# Shaping a helical minibinder against a YbaB/EbfC family protein

The target is a bacterial DNA-binding protein of the YbaB/EbfC family. Its site is mostly helical, combining a hydrophobic strip and polar flanks with a short loop.

Target sequence: MKMFGNLKQIMEAKAKIDKMQKELKNTRIEESGMDGKIKVIVNGTGEVIDIKLSEEIFKVQDIKKIEKTIVNLINSAQKKAQQQSLQKMQELLKDLPPEVRKQLGI

The starting design was a 78-residue minibinder: EREREERERIKREARREFEREMKRIKKQLRKVVKELERIKKDGNDKSKEARLFRELFPLMFEILLLVADFLIEMELLD

Computed backbone of the complex, before any changes:
């Protein structure tokens, strides 16, 4: 039954959208630097979740090098998140039901 | 008869609200996409690019969920 099938398909599409939104927030992408002494963690949307420093970082006497490394790790992690999440979004859009795609104009 | 007319009124109001919200979100999306295109063309503000993608994805989910919720509502009103 095509009319009732539309509702089911749209509800399944909503569930996939909700699932992906949760997955992006729960995904963790880690970049590390200075031989593992600095780690930056972002989620799938590119939000910085955590920065971890080993206690050995205090032996590094060049604070500017530490700061520059953290910036570079944040930028690198966010770029990875951007690439992965864009690919997942594109896959989601391809799988949407015709009625949803029509309203979006795709 | 009166119930049928009221249901059609509700559907028309829901469509009007949907179109208003779609227009608002699409306007915000166009601004973000346009700025992303400018930055990529000019080549090198990685921090600003990352910020814009963080703005992009919530807008994409907002429009997707708006469309899905609207279509579900219309099916239930039929």
């Amino acid at each position: 039954m095509k009319m009732f099938g539309n509702l089911k398909q749209i509800m399944e599409a909503k569930a996939k959208i909700d699932k992906m939104q949760k997955e992006l927030k729960n995904t963790r992408i880690e970049e590390s630097g200075m031989d593992g002494k600095i780690k930056v963690i972002v989620n799938g949307t590119g939000e910085v979740i955590d920065i971890k420093l080993s206690e050995e970082i205090f032996k590094v006497q060049d604070i500017k090098k530490i700061e520059k490394t953290i910036v570079n790790l944040i930028n690198s992690a966010q770029k990875k998140a951007q690439q992965q999440s864009l690919q997942k979004m594109q896959e989601l859009l391809k799988d949407l039901p015709p009625e949803v795609r029509k309203q979006l104009g795709i | 008869e009166r119930e049928r007319e009221e249901r059609e009124r509700i559907k028309r109001e829901a469509r009007r609200e949907f179109e208003r919200e779609m227009k608002r979100i699409k306007k915000q999306l166009r601004k973000v996409v346009k700025e992303l295109e400018r930055i990529k063309k000019d080549g090198n503000d990685k921090s600003k690019e990352a910020r814009l993608f963080r703005e992009l994805f919530p807008l994409m989910f907002e429009i997707l969920l708006l469309v899905a919720d609207f279509l579900i509502e219309m099916e239930l009103l039929d």

All structures and binding outcomes described here were computed rather than measured.

The binder met the target mainly through its second helix. Binder Phe57, Phe61 and Leu64 lay along the hydrophobic strip, all touching target Met89. Further along, binder Leu71 and Ile72 packed on target Ile10, and binder Asp69 formed a salt bridge with target Lys14. Each new design mutated the best design so far and was compared with it.

## The hydrophobic strip and its borders

The first design combined Phe53His, Leu64Gln and Leu71Phe, and its predicted affinity was far lower. No reliable complex could be modelled. Binder Phe53 had rested on target Gln82, Leu71 on target Ile10 and Val100, and Leu64 among target Ile17, Met89, Leu93 and Leu104. A polar amide in that last, oily setting was a plausible liability, although the mutations were not tested separately.

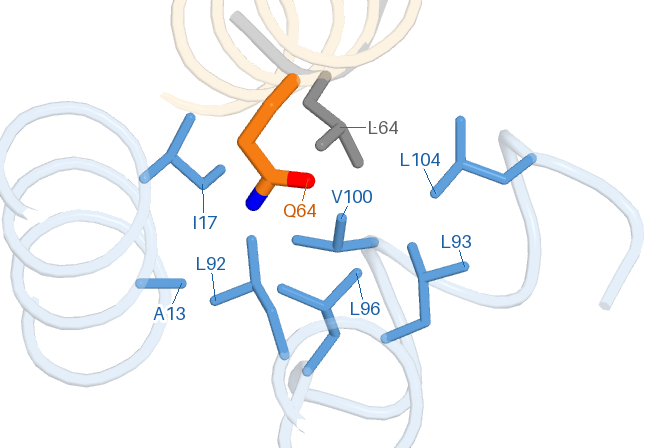
Leu64Gln, laid onto the earlier design's pose near target Ile17, Leu93 and Leu104, with the old side chain gray, the new one orange and target residues blue. These views use one predicted model apiece and draw its polar contacts as dashes; the description keeps to bonds found in a majority of the models.

Leu65His with Ala68Val gave higher predicted affinity. Binder His65 kept leucine's packing on target Ile17 and added a hydrogen bond to target Asp18. Binder Ala68 had packed only on target Lys14, whereas valine also reached target Ile10, Ile17 and Val100. The pair appeared to supply a polar partner at the edge and fill spare hydrophobic space. Both were carried forward in the new best design so far.

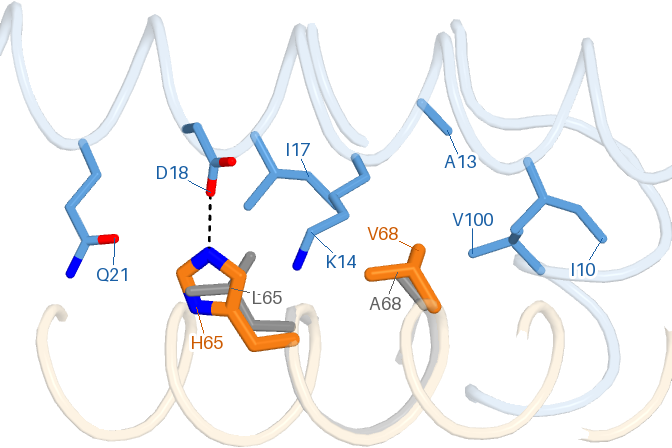
Ala68Val and Leu65His with target Ile10, Lys14, Ile17, Asp18 and Val100.

Arg30Lys and Phe57Leu left predicted affinity about the same and were not kept. Binder position 30, on the first helix, had no lasting target contact with either side chain. Leucine at 57 traded packing on target Ser85 and Met89 for target Thr45 in the loop, while binder Phe53 picked up target Leu86, perhaps compensating.

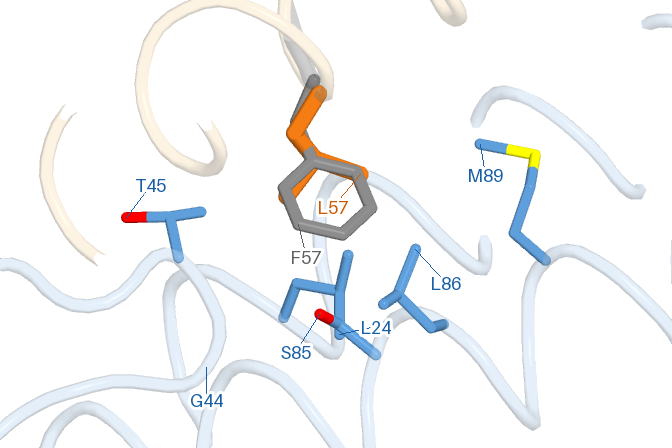
Phe57Leu with target Thr45, Ser85, Leu86 and Met89.

Predicted affinity was lower with Lys46Tyr, Met60Gln and Leu64Ile. Binder positions 46 and 60 still touched target Asn75 and Met89, respectively, and Ile64 added target Leu93, but binder Val68 lost target Ile17. Glutamine may have been too polar beside methionine, or isoleucine's branching may have disturbed nearby packing.

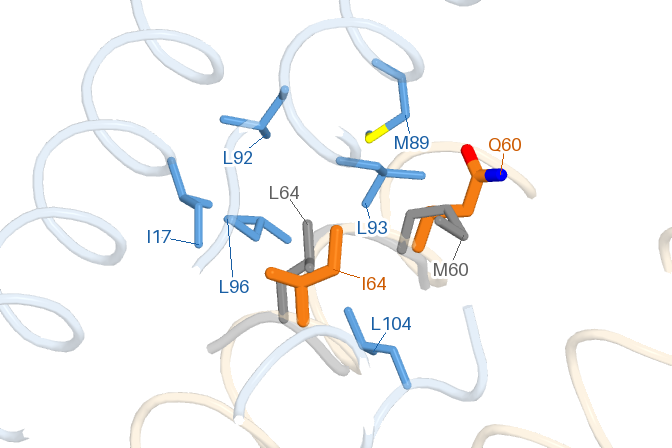
Leu64Ile and Met60Gln with target Ile17, Met89, Leu93 and Leu104.

## Along the second helix

Phe57Asp and Glu75Gly made predicted affinity much lower. The binder adopted a different pose, in which Asp57 had left target Ser85 and Met89 and hydrogen-bonded to the backbone of target Met3 and Phe4. Binder Gly75 lost glutamate's packing on target Leu7. A carboxylate probably suited the original hydrophobic setting poorly, and glycine may also have loosened the helix.

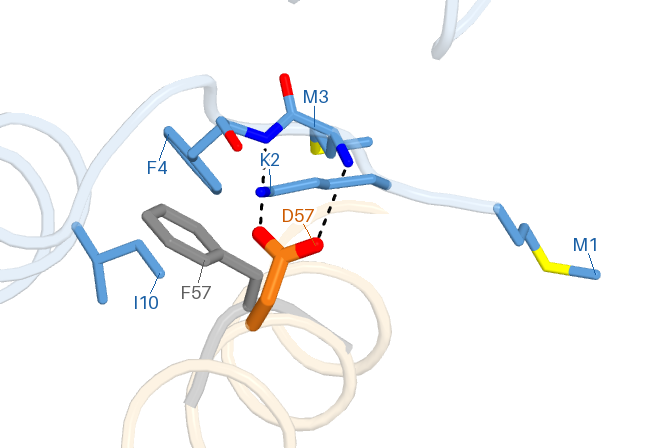
Phe57Asp with target Met3, Phe4 and Ile10, the old binder laid onto the new pose.

With Phe57Leu and Glu75Ile, predicted affinity was essentially unchanged. Binder Leu57 again turned to target Thr45. Binder Glu75 had touched target Leu7 while lying near the like-charged target Glu99; isoleucine removed that pairing and extended the packing to target Met3 and Asn6. These seemingly favorable changes brought no net gain, and neither mutation was kept.

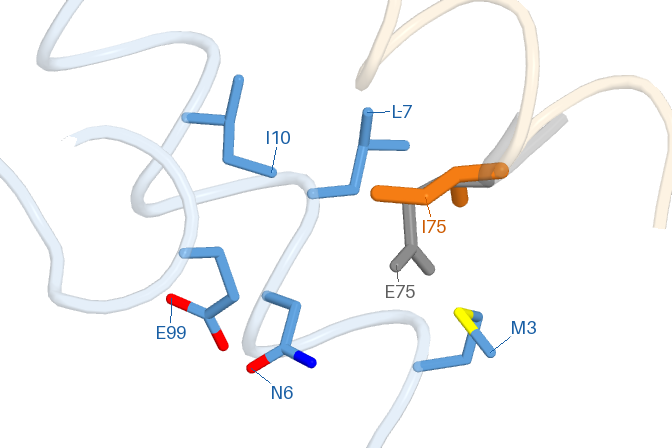
Glu75Ile with target Met3, Asn6, Leu7 and Glu99.

The next design carried Phe57Lys and Phe61Leu, and predicted affinity fell sharply. It yielded no dependable pose. Binder Phe61 had spanned target Ile17, Met20, Gln21, Leu24 and Met89, a broad surface that leucine would struggle to cover. Lysine at 57 would also have brought a charge toward target Met89, so either mutation could have been responsible.

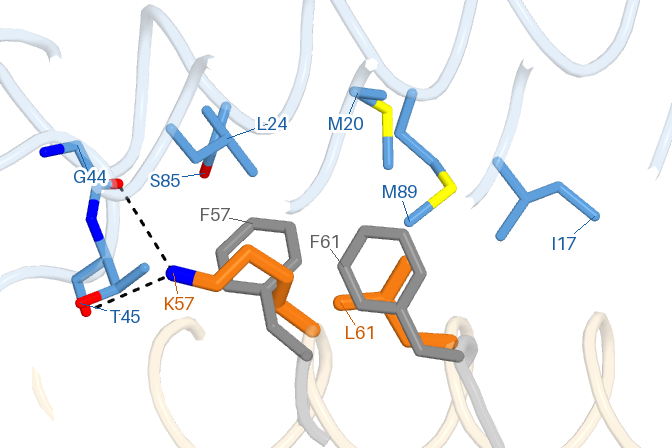
Phe61Leu and Phe57Lys with target Ile17, Met20, Leu24, Ser85 and Met89.

Leu64Ile, Asp69Ile and Glu75Ile together gave far lower predicted affinity. The binder could not be placed with confidence. Isoleucine at 64 and at 75 had each appeared in designs that fared less badly, which cast suspicion on the loss of binder Asp69's salt bridge to target Lys14. Still, adding several beta-branched residues could itself have weakened the helix.

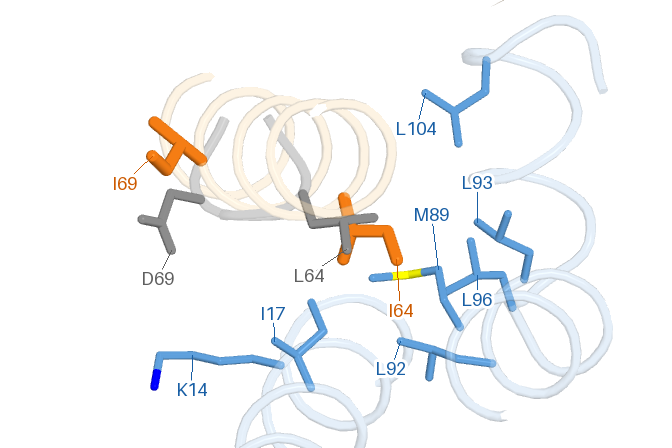
Leu64Ile and Asp69Ile with target Lys14, Ile17, Met89 and Leu104.

For Lys26Thr with Leu64Phe, predicted affinity was much lower. Binder Lys26 had only grazed target Leu104, and threonine made no stable contact. Binder Phe64 retained target Ile17, Met89 and Leu104 and added Leu93, but neighboring binder Ile63 lost target Leu104. The ring may have crowded a space that leucine already fitted.

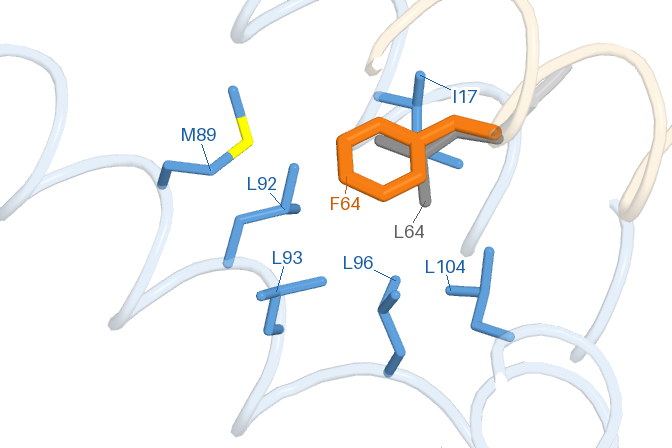
Leu64Phe with target Ile17, Met89, Leu93 and Leu104.

## The loop, the first helix and the central aromatics

Glu49Ala, Arg54Leu and Ile63Leu produced no clear change in predicted affinity and were set aside. Alanine gave up binder Glu49's faint contact with target Gln82. Binder Leu54 settled on target Thr45, Gly46 and Glu47, which arginine had only brushed, and position 63 stayed on target Leu104. Meanwhile binder Phe57 shifted from target Met89 to Thr45, so gains and losses may have cancelled.

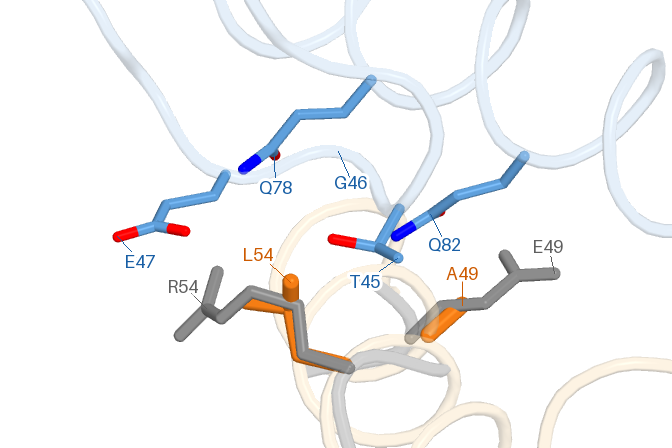
Arg54Leu and Glu49Ala with target Thr45, Gly46, Glu47 and Gln82.

Predicted affinity dropped steeply with Phe18Val and Phe61Tyr. On the binder's first helix, Val18 no longer reached target Gln103. Binder Tyr61 kept target Ile17 and Gln21 but lost Met20, Leu24 and Met89, and binder Leu64 lost target Ile17. Tyrosine's hydroxyl may have been unwelcome among those nonpolar side chains, though the change at 18 could also have contributed.

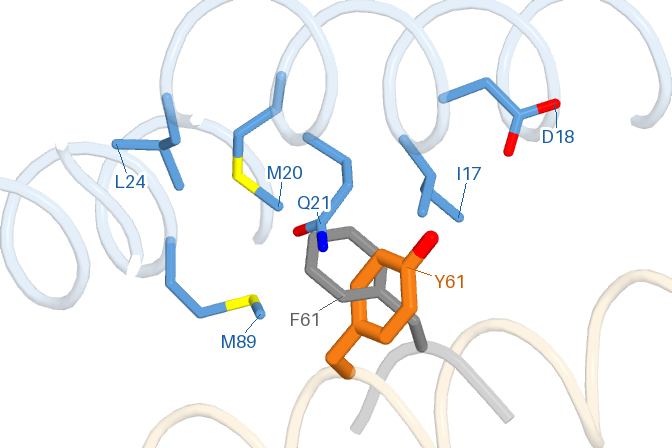
Phe61Tyr with target Ile17, Met20, Gln21, Leu24 and Met89.

A design with Phe18Glu, Met22Phe and Asp78Glu had far lower predicted affinity. Binder Phe18's packing on target Gln103 disappeared, as did the marginal contacts of binder Met22 with target Gln103 and binder Asp78 with target Met3. Binder Val68 also lost target Ile17 and Val100. Changes on the first helix may thus have unsettled the second, but the contacts did not establish this.

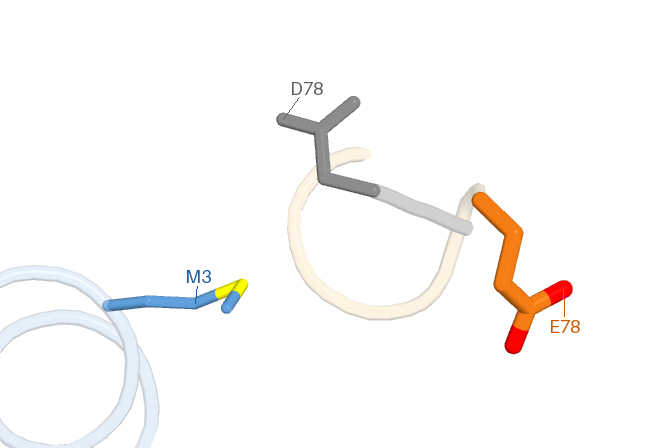
Asp78Glu with target Met3.

Ala50Phe and Phe53Tyr held predicted affinity roughly level and were not carried forward. Binder Phe50 kept alanine's contact with target Gln78 and added target Gly46, while binder Tyr53 stayed on target Gln82. This more polar end of the site seemed to have room for a ring and a hydroxyl without rewarding them.

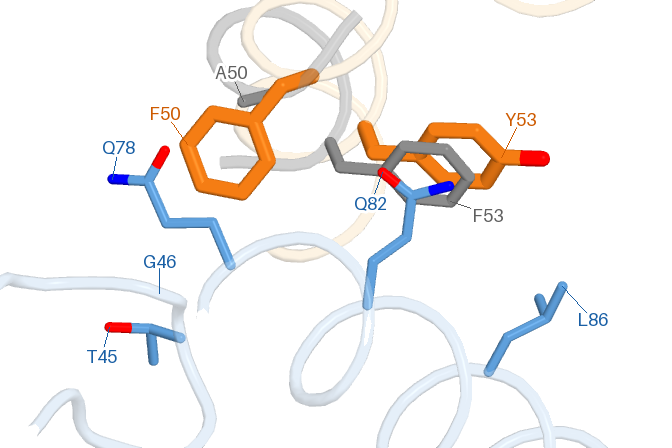
Ala50Phe and Phe53Tyr with target Gly46, Gln78 and Gln82.

Combining Phe18Ile, Phe57Gly and Leu76Tyr led to much lower predicted affinity. No convincing complex emerged. Glycine removed the binder side chain that had covered target Ser85 and Met89, and it generally destabilizes helices. However, the design also replaced binder Phe18, which had packed on target Gln103, and enlarged binder position 76, which had barely reached target Leu7.

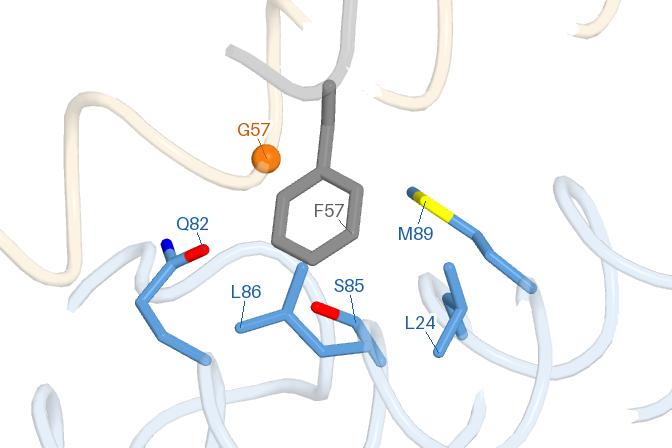
Phe57Gly with target Leu24, Ser85, Leu86 and Met89.

## Around target Met89 and the neighboring loop

Predicted affinity was far lower for Phe57Leu with Phe61His. The binder again lacked a reliable pose. Since leucine at 57 had been tolerated in other designs, histidine at 61 was the likelier cause. Its smaller, polar ring would be a poor substitute for phenylalanine against target Ile17, Met20, Leu24 and Met89.

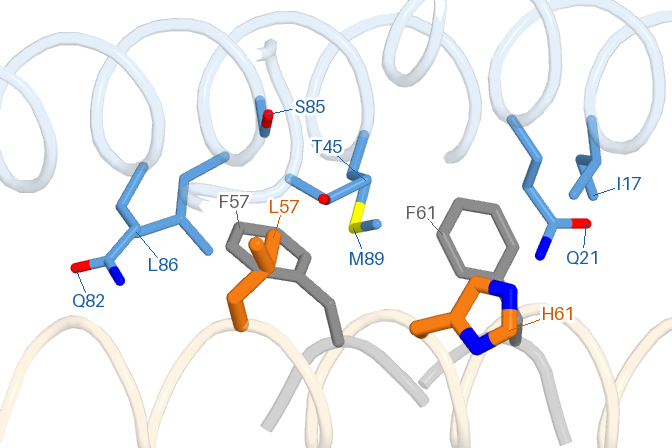
Phe57Leu and Phe61His with target Ile17, Gln21, Thr45 and Met89.

Lys46Met, Arg54Ile and Leu76Ser made little difference to predicted affinity and were not retained. Binder Met46 added target Lys79 to the existing contact with Asn75, and binder Ile54 packed on target Gly46 and Glu47. Binder Ser76 lost a slight contact with target Leu7. As in the Arg54Leu design, binder Phe57 exchanged target Met89 for Thr45, perhaps offsetting the new packing.

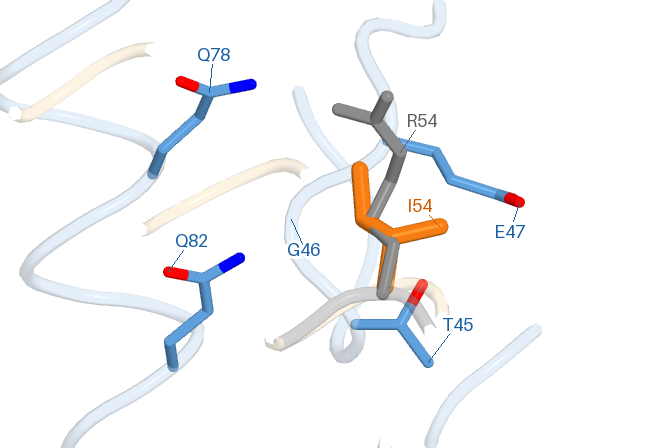
Arg54Ile with target Thr45, Gly46 and Glu47.

Phe61Leu, Val68Thr and Glu75Asp lowered predicted affinity greatly. Binder Leu61 kept only target Gln21, abandoning the ring's hydrophobic partners. The more polar binder Thr68 lost target Ile10 and Ile17, while binder Asp75 stayed on target Leu7. Binder His65 also switched its hydrogen bond from target Asp18 to Gln21. Thinner packing on the hydrophobic strip probably explained much of the decline.

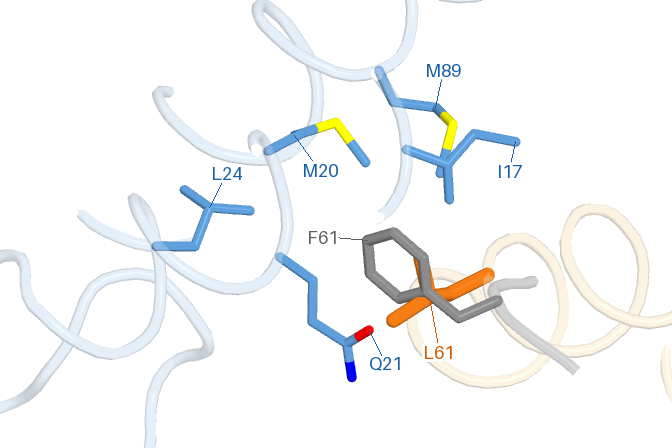
Phe61Leu with target Ile17, Met20, Gln21, Leu24 and Met89.

With Phe57Ser and Leu64Phe, predicted affinity was much lower. The small, polar binder Ser57 only skimmed target Leu24, Ser85 and Met89. Binder Phe64 reached target Leu92 and Leu93 but lost Met89. Both positions thus loosened their hold on that methionine, a possible reason for the drop.

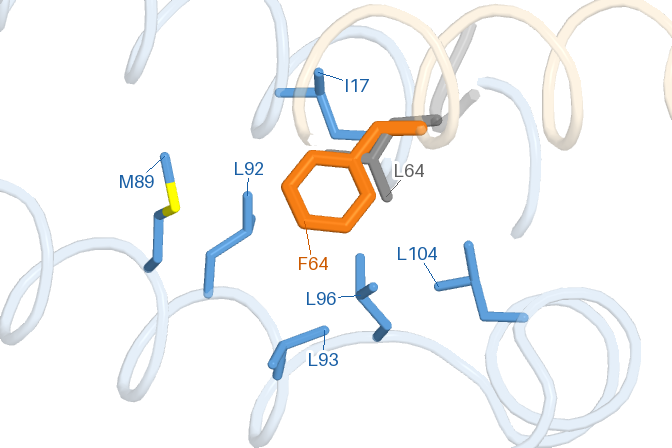
Leu64Phe with target Ile17, Met89, Leu92, Leu93 and Leu104.

Arg2Met, Ile39Val and Phe57Leu gave higher predicted affinity, and all were kept. Binder positions 2 and 39, on the first helix, had no persistent target contact before or after. Binder Leu57 moved from target Ser85 and Met89 to Thr45, and binder Phe53 gained target Ser85. Binder Glu49 formed a salt bridge with target Lys79 and a hydrogen bond with target Gln82. Because Phe57Leu had brought no gain in earlier combinations, the distant mutations may have helped indirectly, but the contacts did not show how.

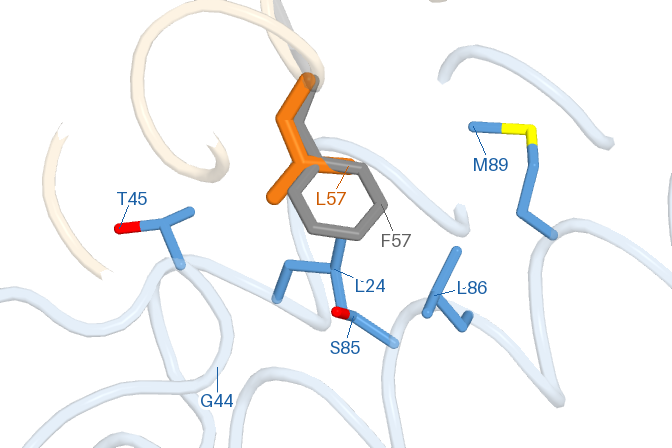
Phe57Leu with target Thr45, Ser85, Leu86 and Met89.

## The resulting interface

That design was the best overall, with a confidently modelled interface and higher predicted affinity than the start. It carried Arg2Met, Ile39Val, Phe57Leu, Leu65His and Ala68Val.

Final sequence: EMEREERERIKREARREFEREMKRIKKQLRKVVKELERVKKDGNDKSKEARLFRELLPLMFEILHLVVDFLIEMELLD

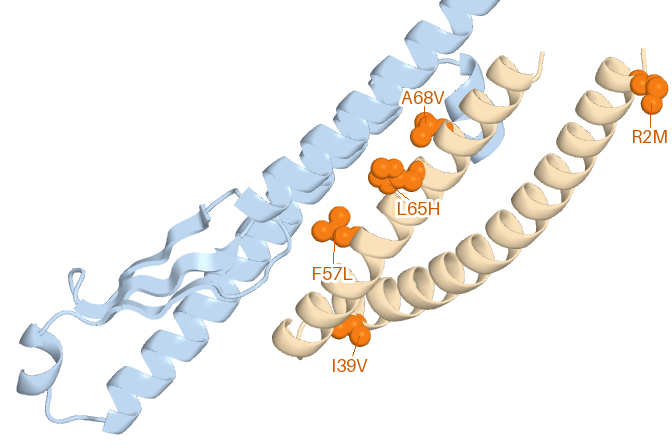
The whole final complex, with the target pale blue, the binder pale orange and side chains that differ from the start as orange spheres.

Mutations always came in groups, so preferences at single positions remained inferences. The predictions favored a closely fitted hydrophobic center: binder Phe61 across target Ile17, Met20, Leu24 and Met89, binder Leu64 between target Ile17, Met89 and Leu104, and binder Val68 against target Ile10, Ile17 and Val100. Binder Val67, Leu71 and Ile72 continued this nonpolar face. Position 57 accepted phenylalanine or leucine.

At the borders, the favored design had matched polar partners: binder His65 with target Asp18 and Gln21, binder Asp69 with target Lys14, and binder Glu49 with target Lys79 and Gln82. Added packing from binder positions 50, 54 and 75 brought no clear predicted benefit.

The predictions argued against charged or very small residues at binder position 57, and against replacing Phe61 or Leu64, even with similar side chains. Designs that gave up binder Phe18 or Asp69 also had far lower predicted affinity. Overall, the models favored nonpolar side chains of fitting size and shape along the strip, with hydrogen bonds and salt bridges at its edges.